# Minibinder variants against a YdhG-like domain-containing protein

The target was a YdhG-like domain-containing protein from Flavobacteriales.

Target sequence: MKPSEVYILRQSSAFQEIIFYVISVIEQEIEGVELLFKWGIPYFYYHKKPFIYIAPNKTKGFVDVGFARGFQLHLHQSILIDENRNTVKSLRYFNIDSVDDSVLRDLIQEAKLLYKKIA

Starting binder sequence: MSADEEVALLIDLVAQLSDAGQDAVIERIYRAFQKGVPISVLIRRMRRRLRWLRRHGLGFSRDDEQ

Here is the predicted structure of the unmutated complex.
């Protein structure tokens, strides 16, 4: 069993539902994305760079979906959370019903364009 | 600060270092993480490095295109 799967299965069932859905959407939207287990959390890499992490926050009751280059995104700025950060912006999901599929997919596709652009 | 909150902060600092071209620093800190160095210590090390870079105008402005 992959370390990321072990970690996810230890979460509450509500968090597992959110996390597995977000993972499935990212893998569906991005060919060649790699799900790693970094810093003790699931962390997608794209073109060998940090792309999107998924970090449950038990204390505040949400799943944090963090875009590593979130500062460079332009879509959905009223929804993305920056909380005094310089690089990462997040979507924060308190339950599965709050997951807006079109917003999630839009941001994943915009973020994809930030990688390998210069190479 | 809870463990969840420490990890979230660590990730943001890692992302800032990655954008600043500090892959070697990140690798060294990750090895320390694997050896069990407390996350709070790693956060302090990353903040010190980021402050140094900021004071010297290195690697923090994305406008700079480091």
């Amino acid at each position: 069993m992959k370390p990321s799967e072990v970690y996810i299965l230890r979460q509450s069932s509500a968090f597992q539902e959110i996390i597995f859905y977000v993972i499935s959407v990212i893998e569906q939207e991005i060919e060649g994305v790699e799900l790693l287990f970094k810093w003790g959390i699931p962390y997608f890499y794209y073109h060998k760079k940090p792309f999107i992490y998924i970090a449950p926050n038990k204390t505040k009751g949400f799943v944090d979906v963090g875009f590593a280059r979130g500062f460079q995104l332009h879509l959905h700025q009223s929804i993305l959370i920056d909380e005094n950060r310089n690089t990462v912006k997040s979507l924060r999901y308190f339950n599965i019903d709050s997951v807006d599929d079109s917003v999630l997919r839009d941001l994943i596709q915009e973020a994809k364009l930030l990688y390998k652009k210069i190479a | 600060m809870s463990a969840d909150e420490e990890v979230a902060l660590l990730i943001d600092l890692v992302a800032q270092l990655s954008d600043a071209g500090q892959d070697a620093v990140i690798e060294r800190i990750y090895r320390a993480f694997q050896k069990g160095v407390p996350i709070s210590v790693l956060i302090r090390r990353m903040r010190r490095r980021l402050r140094w870079l900021r004071r010297h105008g290195l690697g923090f402005s994305r406008d700079d295109e480091q």

All structures and binding outcomes were predicted by computation rather than measured.

## 1. F33L

The F33L mutation ranked worse than the starting design, which served as the template. Phe33, on the binder's second helix, had rested against target Trp39, whereas the leucine variant could not be placed on the target with confidence. Leucine is still hydrophobic, so the loss suggested that a flat aromatic ring suited the tryptophan better. Phe33 was kept.

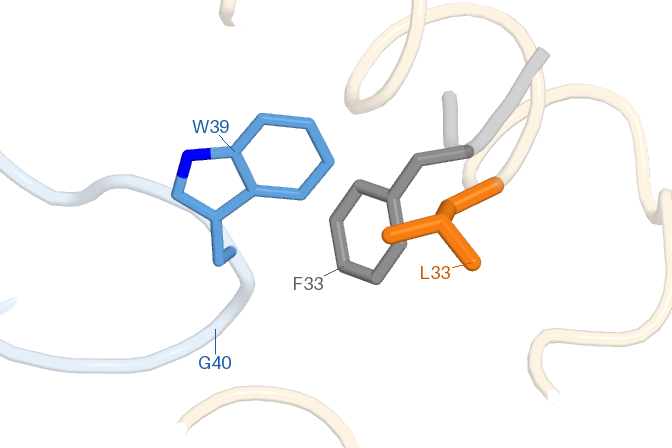
F33L near target Trp39 and Gly40, overlaid on the earlier design's pose, with the old side chain in gray, the new one in orange and target residues in blue. These views use one predicted model apiece and draw its polar contacts as dashes; a bond that most other predictions lack is treated as absent in the text.

## 2. D12E, I29F and L42K

Computed binding went down sharply when D12E, I29F and L42K were combined. In the template, Asp12 on the first helix lay against target Arg85 and Val88, Ile29 on the second met target Trp39, and Leu42 on the third had no consistent target contact.

The variant had no reliable binding geometry. A longer acid or a bulkier ring might have fitted poorly, or the lysine might have disturbed the binder's own packing. These possibilities could not be separated, and all three mutations were dropped.

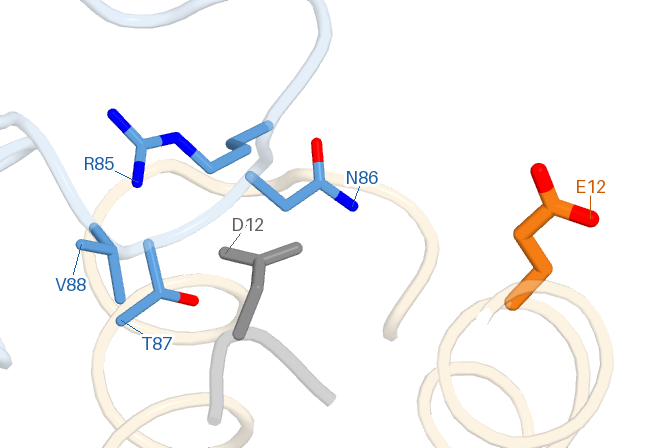
D12E beside target Arg85, Asn86, Thr87 and Val88, with the variant superimposed on the earlier design's pose.

## 3. I11L, A15T and Q16M

Together, I11L, A15T and Q16M were predicted to improve binding. All lay on the binder's first helix. Leu11 occupied the same hydrophobic patch as isoleucine had, formed by target Trp39, Ile41, Tyr43 and Tyr53. Binder Thr15 kept the contact with target Thr87 and added Ala68, while binder Met16 reached target Thr87 as well as Asn86.

Nearby, binder Asp12 gained packing against target Asn86 and a hydrogen bond from its own backbone to target Thr87, and binder Asp19 formed a salt bridge with target Arg69. Toward the start of the helix, Asp4 lost its hydrogen bond to the backbone of target Lys58, and Val7 left target Ile41. Closer seating against the target's Arg85–Val88 loop may have outweighed those losses, though no single mutation could be credited. This variant became the template.

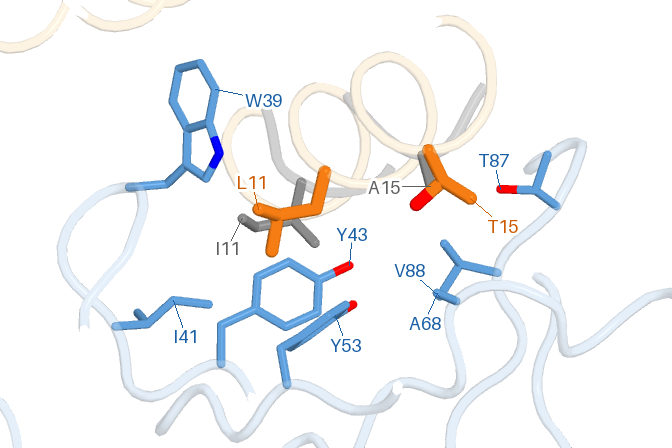
I11L and A15T among target Trp39, Ile41, Tyr43, Tyr53, Ala68 and Thr87.

## 4. D12V

With D12V, the design ranked far worse. Binder Asp12 had nestled against the target's Arg85–Val88 loop, hydrogen bonding to the backbone of Asn86, Thr87 and Val88 and to the side chains of Asn86 and Thr87. No dependable complex emerged with valine. A carboxylate can accept hydrogen bonds from several backbone NH groups at once, which a hydrocarbon side chain cannot do, so the mutation probably removed an anchor. The template stayed as it was.

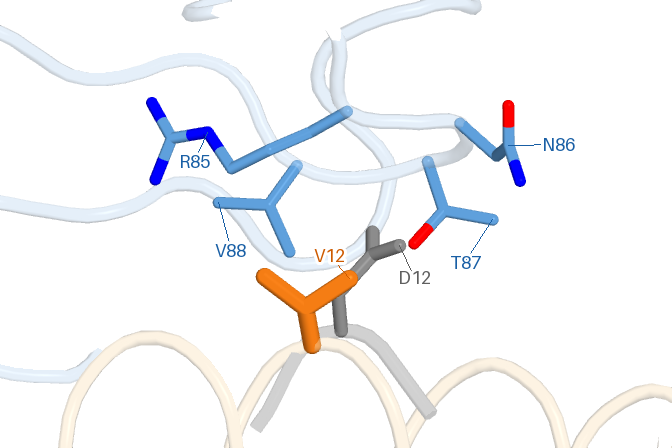
D12V at the target loop running from Arg85 to Val88.

## 5. T15A, S18D and Y30D

The combination of T15A, S18D and Y30D left computed binding about the same. Binder Ala15 only grazed target Thr87, where threonine had met both Ala68 and Thr87, and binder Asp18 lost the serine's contact with target Pro50. On the second helix, Tyr30 had leaned on target Lys38 and Trp39. Its replacement stayed against Lys38, formed a salt bridge with it and hydrogen bonded to Trp39.

The binder also shifted. Its Ser2 gained a hydrogen bond to target Asn57, and its Asp4 came up against the like-charged target Asp64. Binder Asp12 lost its hold on target Val88, as did binder Val14 on target Trp39. Gains and losses may have cancelled, and the variant was not carried forward.

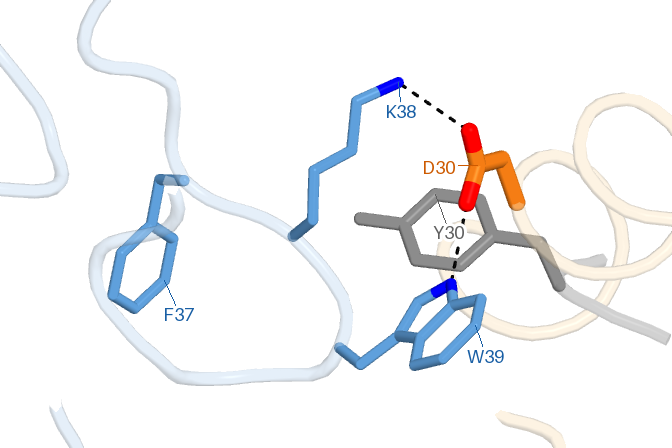
Y30D alongside target Phe37, Lys38 and Trp39.

## 6. S18R

S18R was predicted to impair binding severely. Ser18, on the binder's first helix, had touched target Pro50, but the arginine variant found no convincing placement. A long, positively charged side chain may have been unwelcome near target Lys48 and Lys49, although no modelled contact established this. The template kept its serine.

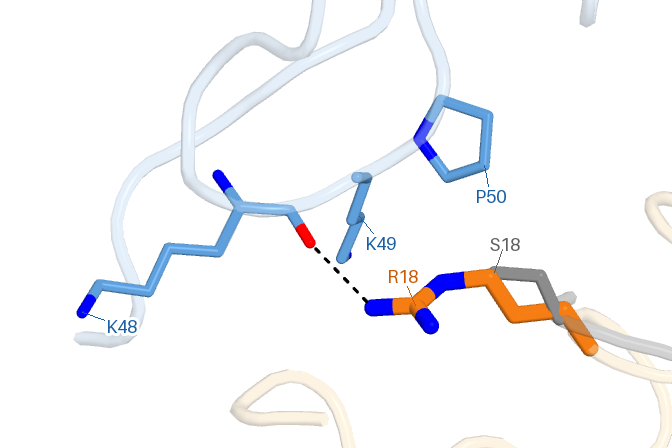
S18R near target Lys48, Lys49 and Pro50.

## 7. V14L, D19E and I29V

This step introduced V14L, D19E and I29V, and computed binding went down. Binder Leu14 and Val29 still met target Trp39, as their predecessors had, and binder Glu19 preserved the salt bridge with target Arg69. The one interaction lost was the hydrogen bond from the backbone of binder Asp12 to target Thr87. Each mutation conserved chemistry while changing size, which hinted that the fit was sensitive to small differences in shape. Their individual shares were unknown, and none was retained.

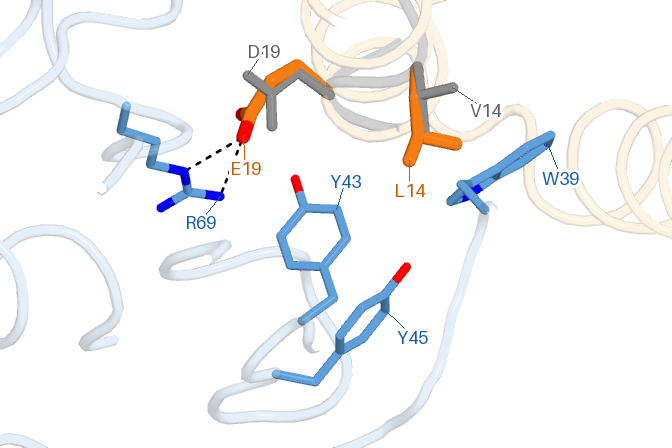
V14L and D19E with target Trp39, Tyr43, Tyr45 and Arg69.

## 8. S18Y

The S18Y variant ranked about level with the template. Binder Tyr18 lay against target Pro50, just as serine had, and added no new partner. A large side chain could evidently be accommodated here, so bulk alone was unlikely to explain the arginine result. The template was unchanged.

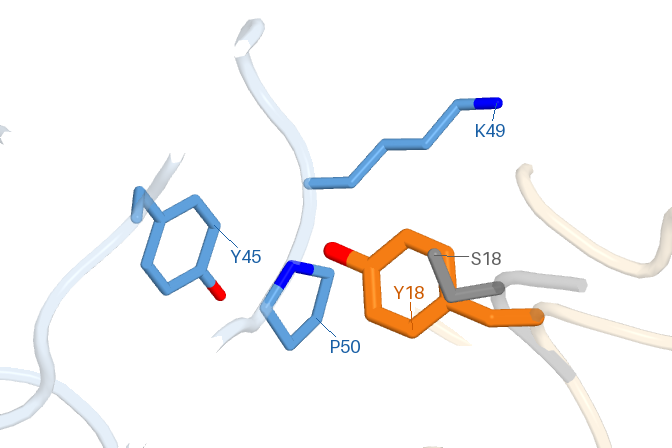
S18Y next to target Tyr45, Lys49 and Pro50.

## 9. L10E

Computed binding went down with L10E. Leu10, on the binder's first helix, had packed against target Trp39. Glutamate maintained that contact, but the backbone of binder Asp12 lost its hydrogen bond to target Thr87. A charged group is costly to shield from water, and it probably made a poorer neighbour for the indole ring than leucine's nonpolar branch. Leu10 stayed.

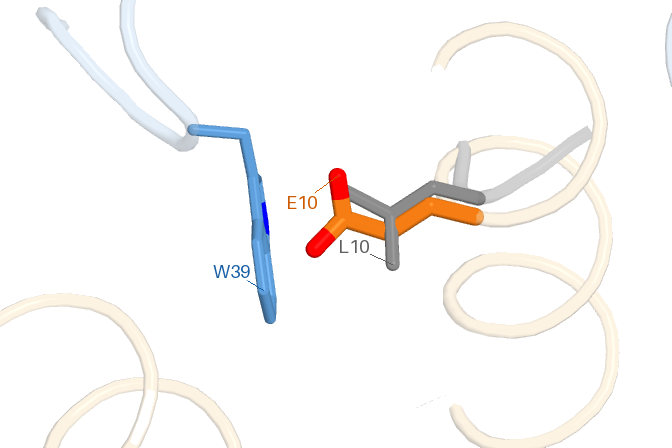
L10E beside target Trp39.

## 10. V14W

A large drop in computed binding followed V14W. Val14 had been one of the binder's first-helix residues touching target Trp39, and with tryptophan in its place the binder's position became uncertain. The big ring probably crowded a space suited to a compact side chain. That reading also fitted the milder decline of the Leu14 variant in step 7, although other mutations were present there. Val14 was retained.

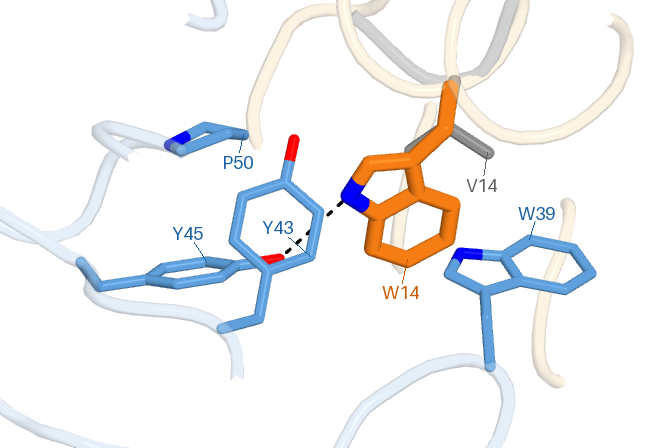
V14W among target Trp39, Tyr43, Tyr45 and Pro50.

## 11. D4L, S18I and F33I

The variant carrying D4L, S18I and F33I ranked far worse. Binder Asp4, Ser18 and Phe33 had contacted target Asn57, Pro50 and Trp39, respectively, and no trustworthy arrangement was obtained after their replacement. Loss of the aromatic ring at position 33 was a plausible contributor, given step 1, but the other two mutations could also have mattered. The set was discarded.

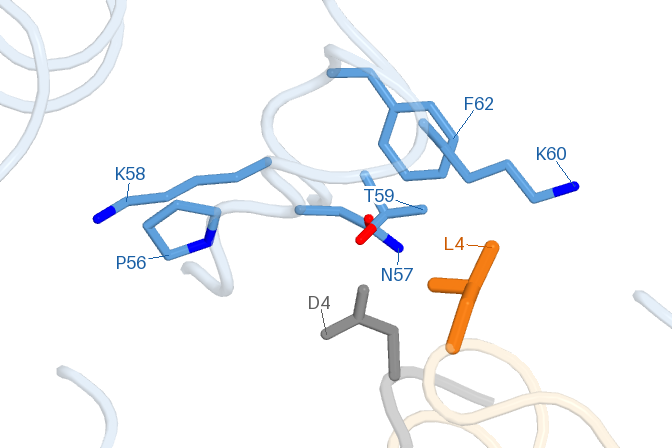
D4L near target Pro56, Asn57, Lys58, Thr59, Lys60 and Phe62.

## 12. D4P

D4P made no appreciable difference to predicted binding. Like aspartate, proline at binder position 4 sat against target Asn57. Proline is often tolerated in the first turn of a helix, where a backbone NH is not needed for helical hydrogen bonding, and the acidic charge appeared dispensable here. With nothing gained, the template kept Asp4.

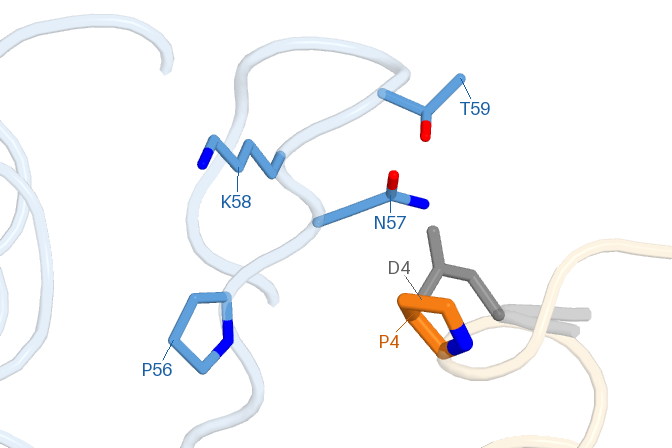
D4P beside target Pro56, Asn57, Lys58 and Thr59.

## 13. V7M

With V7M, computed binding went up sharply. Val7, on the binder's first helix, had no persistent target contact in the template, and Met7 only brushed target Trp39. The longer, flexible side chain may have extended the nonpolar cover around that ring, but so light a contact did not explain the size of the gain. The Met7 variant became the template.

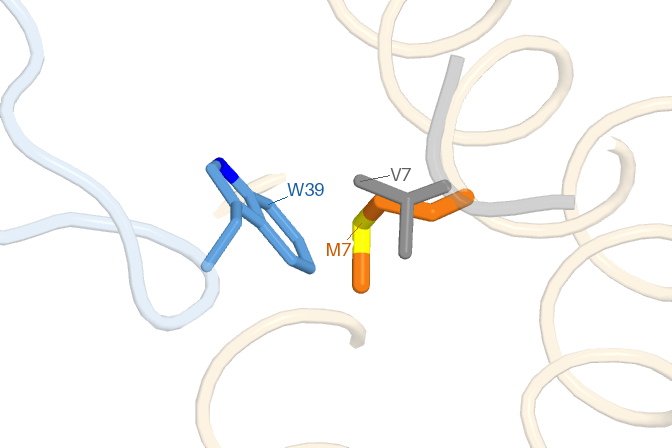
V7M close to target Trp39.

## 14. D12L

D12L was predicted to impair binding greatly. Binder Leu12 lay against target Phe71, Thr87 and Val88, but the aspartate's hydrogen bonds to target Asn86, Thr87 and Val88 were gone. Binder Met16 also lost contact with target Thr87. As with valine in step 4, a hydrophobic side chain seemed unable to stand in for the polar network. Asp12 remained.

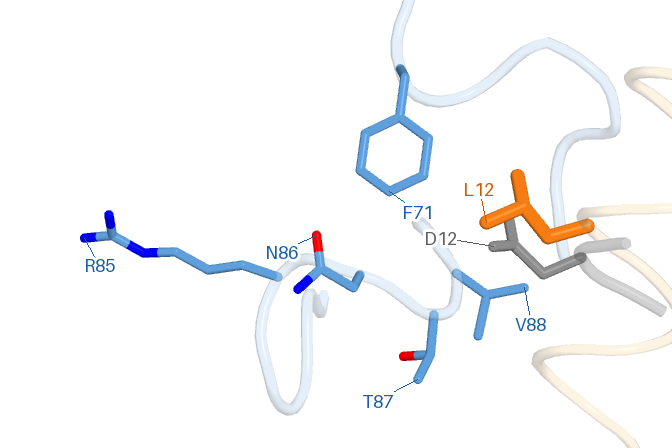
D12L with target Phe71 and the Arg85–Val88 loop.

## 15. S18Q

The S18Q mutation ranked far worse than the template. Glutamine kept the serine's contact with target Pro50, while binder Tyr30 parted from target Lys38. These modest changes did not account for so large a decline. Since bulky tyrosine had been tolerated and glutamine is uncharged, neither size nor charge alone described what this position accepted. Ser18 was kept.

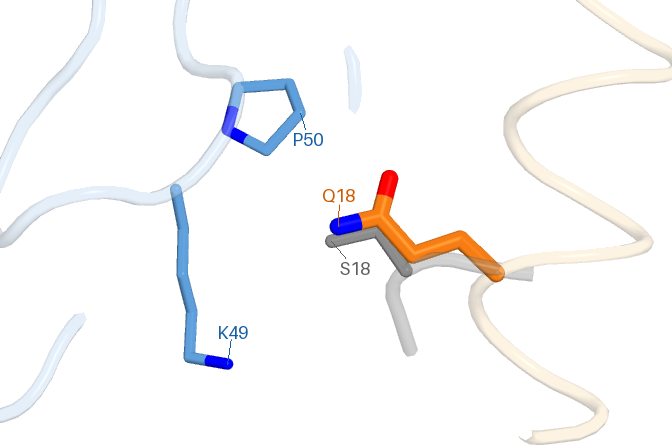
S18Q beside target Lys49 and Pro50.

## 16. T15A

On its own, T15A ranked better. Binder Ala15 touched target Ala68 and Thr87, as threonine had, and binder Asp23 regained the salt bridge with target Lys49 seen in the starting design. Binder Met16 moved off target Thr87, and binder Asp12 gave up some hydrogen bonding to that residue while keeping its bonds to the loop's backbone.

The smaller side chain may have let the binder settle more favorably. This return to the starting residue also suggested that the gain in step 3 had not depended on threonine, although the template had since acquired Met7. Ala15 was carried forward.

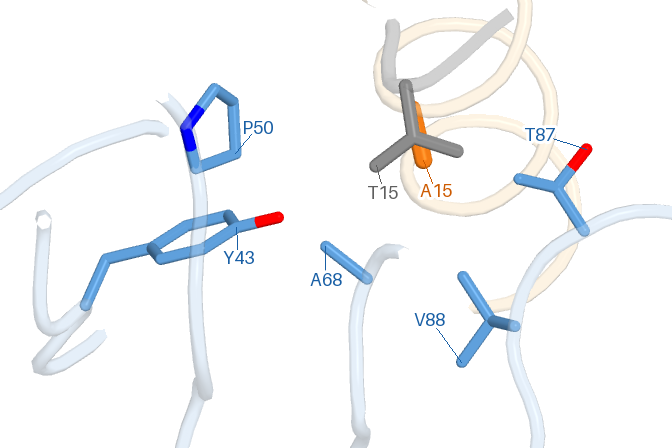
T15A among target Tyr43, Pro50, Ala68, Thr87 and Val88.

## 17. D4N, L10S and D12A

Computed binding fell steeply with D4N, L10S and D12A. In the template, Asp4 had touched target Asn57, Leu10 had packed against target Trp39, and Asp12 had bonded to the target backbone from Asn86 to Val88. The variant could not be positioned reliably. Earlier steps pointed to the loss of Asp12 and Leu10 as likelier causes than the change at position 4, but this step did not separate them. The template was retained.

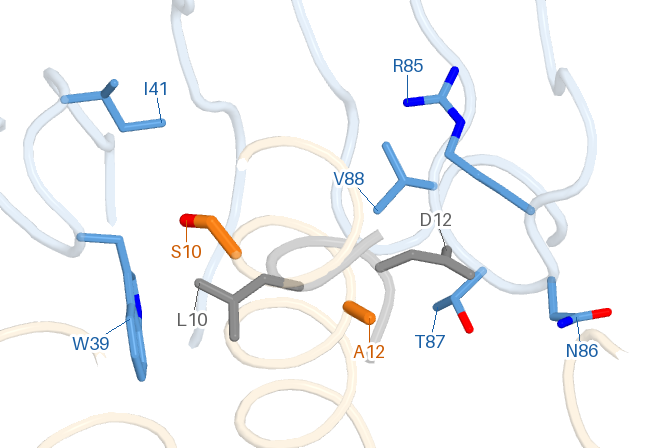
D12A and L10S with target Trp39, Ile41 and the Arg85–Val88 loop, overlaid on the earlier design's pose.

## The final design and the target's preferences

The best design overall was the variant from step 16. It differed from the start by V7M, I11L and Q16M, ranked far better, and had a confidently predicted interface.

Final binder sequence: MSADEEMALLLDLVAMLSDAGQDAVIERIYRAFQKGVPISVLIRRMRRRLRWLRRHGLGFSRDDEQ

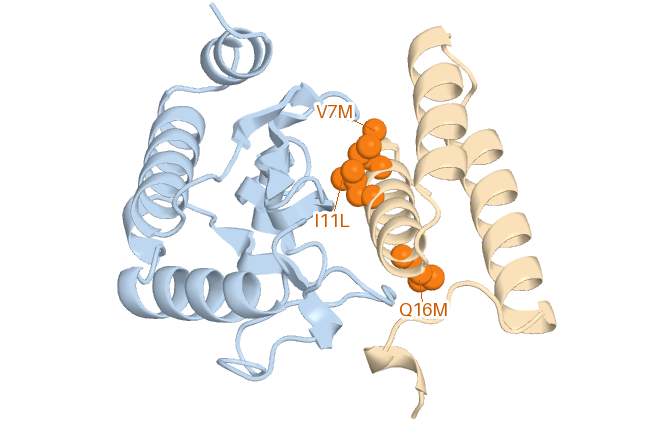
The whole final complex, with the target in pale blue, the binder in pale orange and the side chains that differ from the start as orange spheres.

The predictions favored a binder that engaged two main features. One was target Trp39, surrounded by the binder's nonpolar Leu10, Leu11, Val14 and Ile29 and its aromatic Tyr30 and Phe33, with methionine strongly preferred to valine at position 7. Binder Leu11 also reached target Ile41 and Tyr53. The other was the target's Arg85–Val88 loop, whose backbone was best matched by aspartate at binder position 12, with a small Ala15 and a flexible Met16 alongside. Salt bridges from binder Glu5, Asp19 and Asp23 to target Lys60, Arg69 and Lys49, respectively, accompanied these contacts, though their separate contributions were not tested.

The predictions disfavored hydrophobic replacements for binder Asp12, an acid at position 10, a bulky ring at 14, loss of the aromatic ring at 33, and arginine or glutamine at 18. They allowed proline at position 4 and tyrosine at 18, but consistently favored keeping both the nonpolar packing around the target's tryptophan and the aspartate's hydrogen bonds to its loop.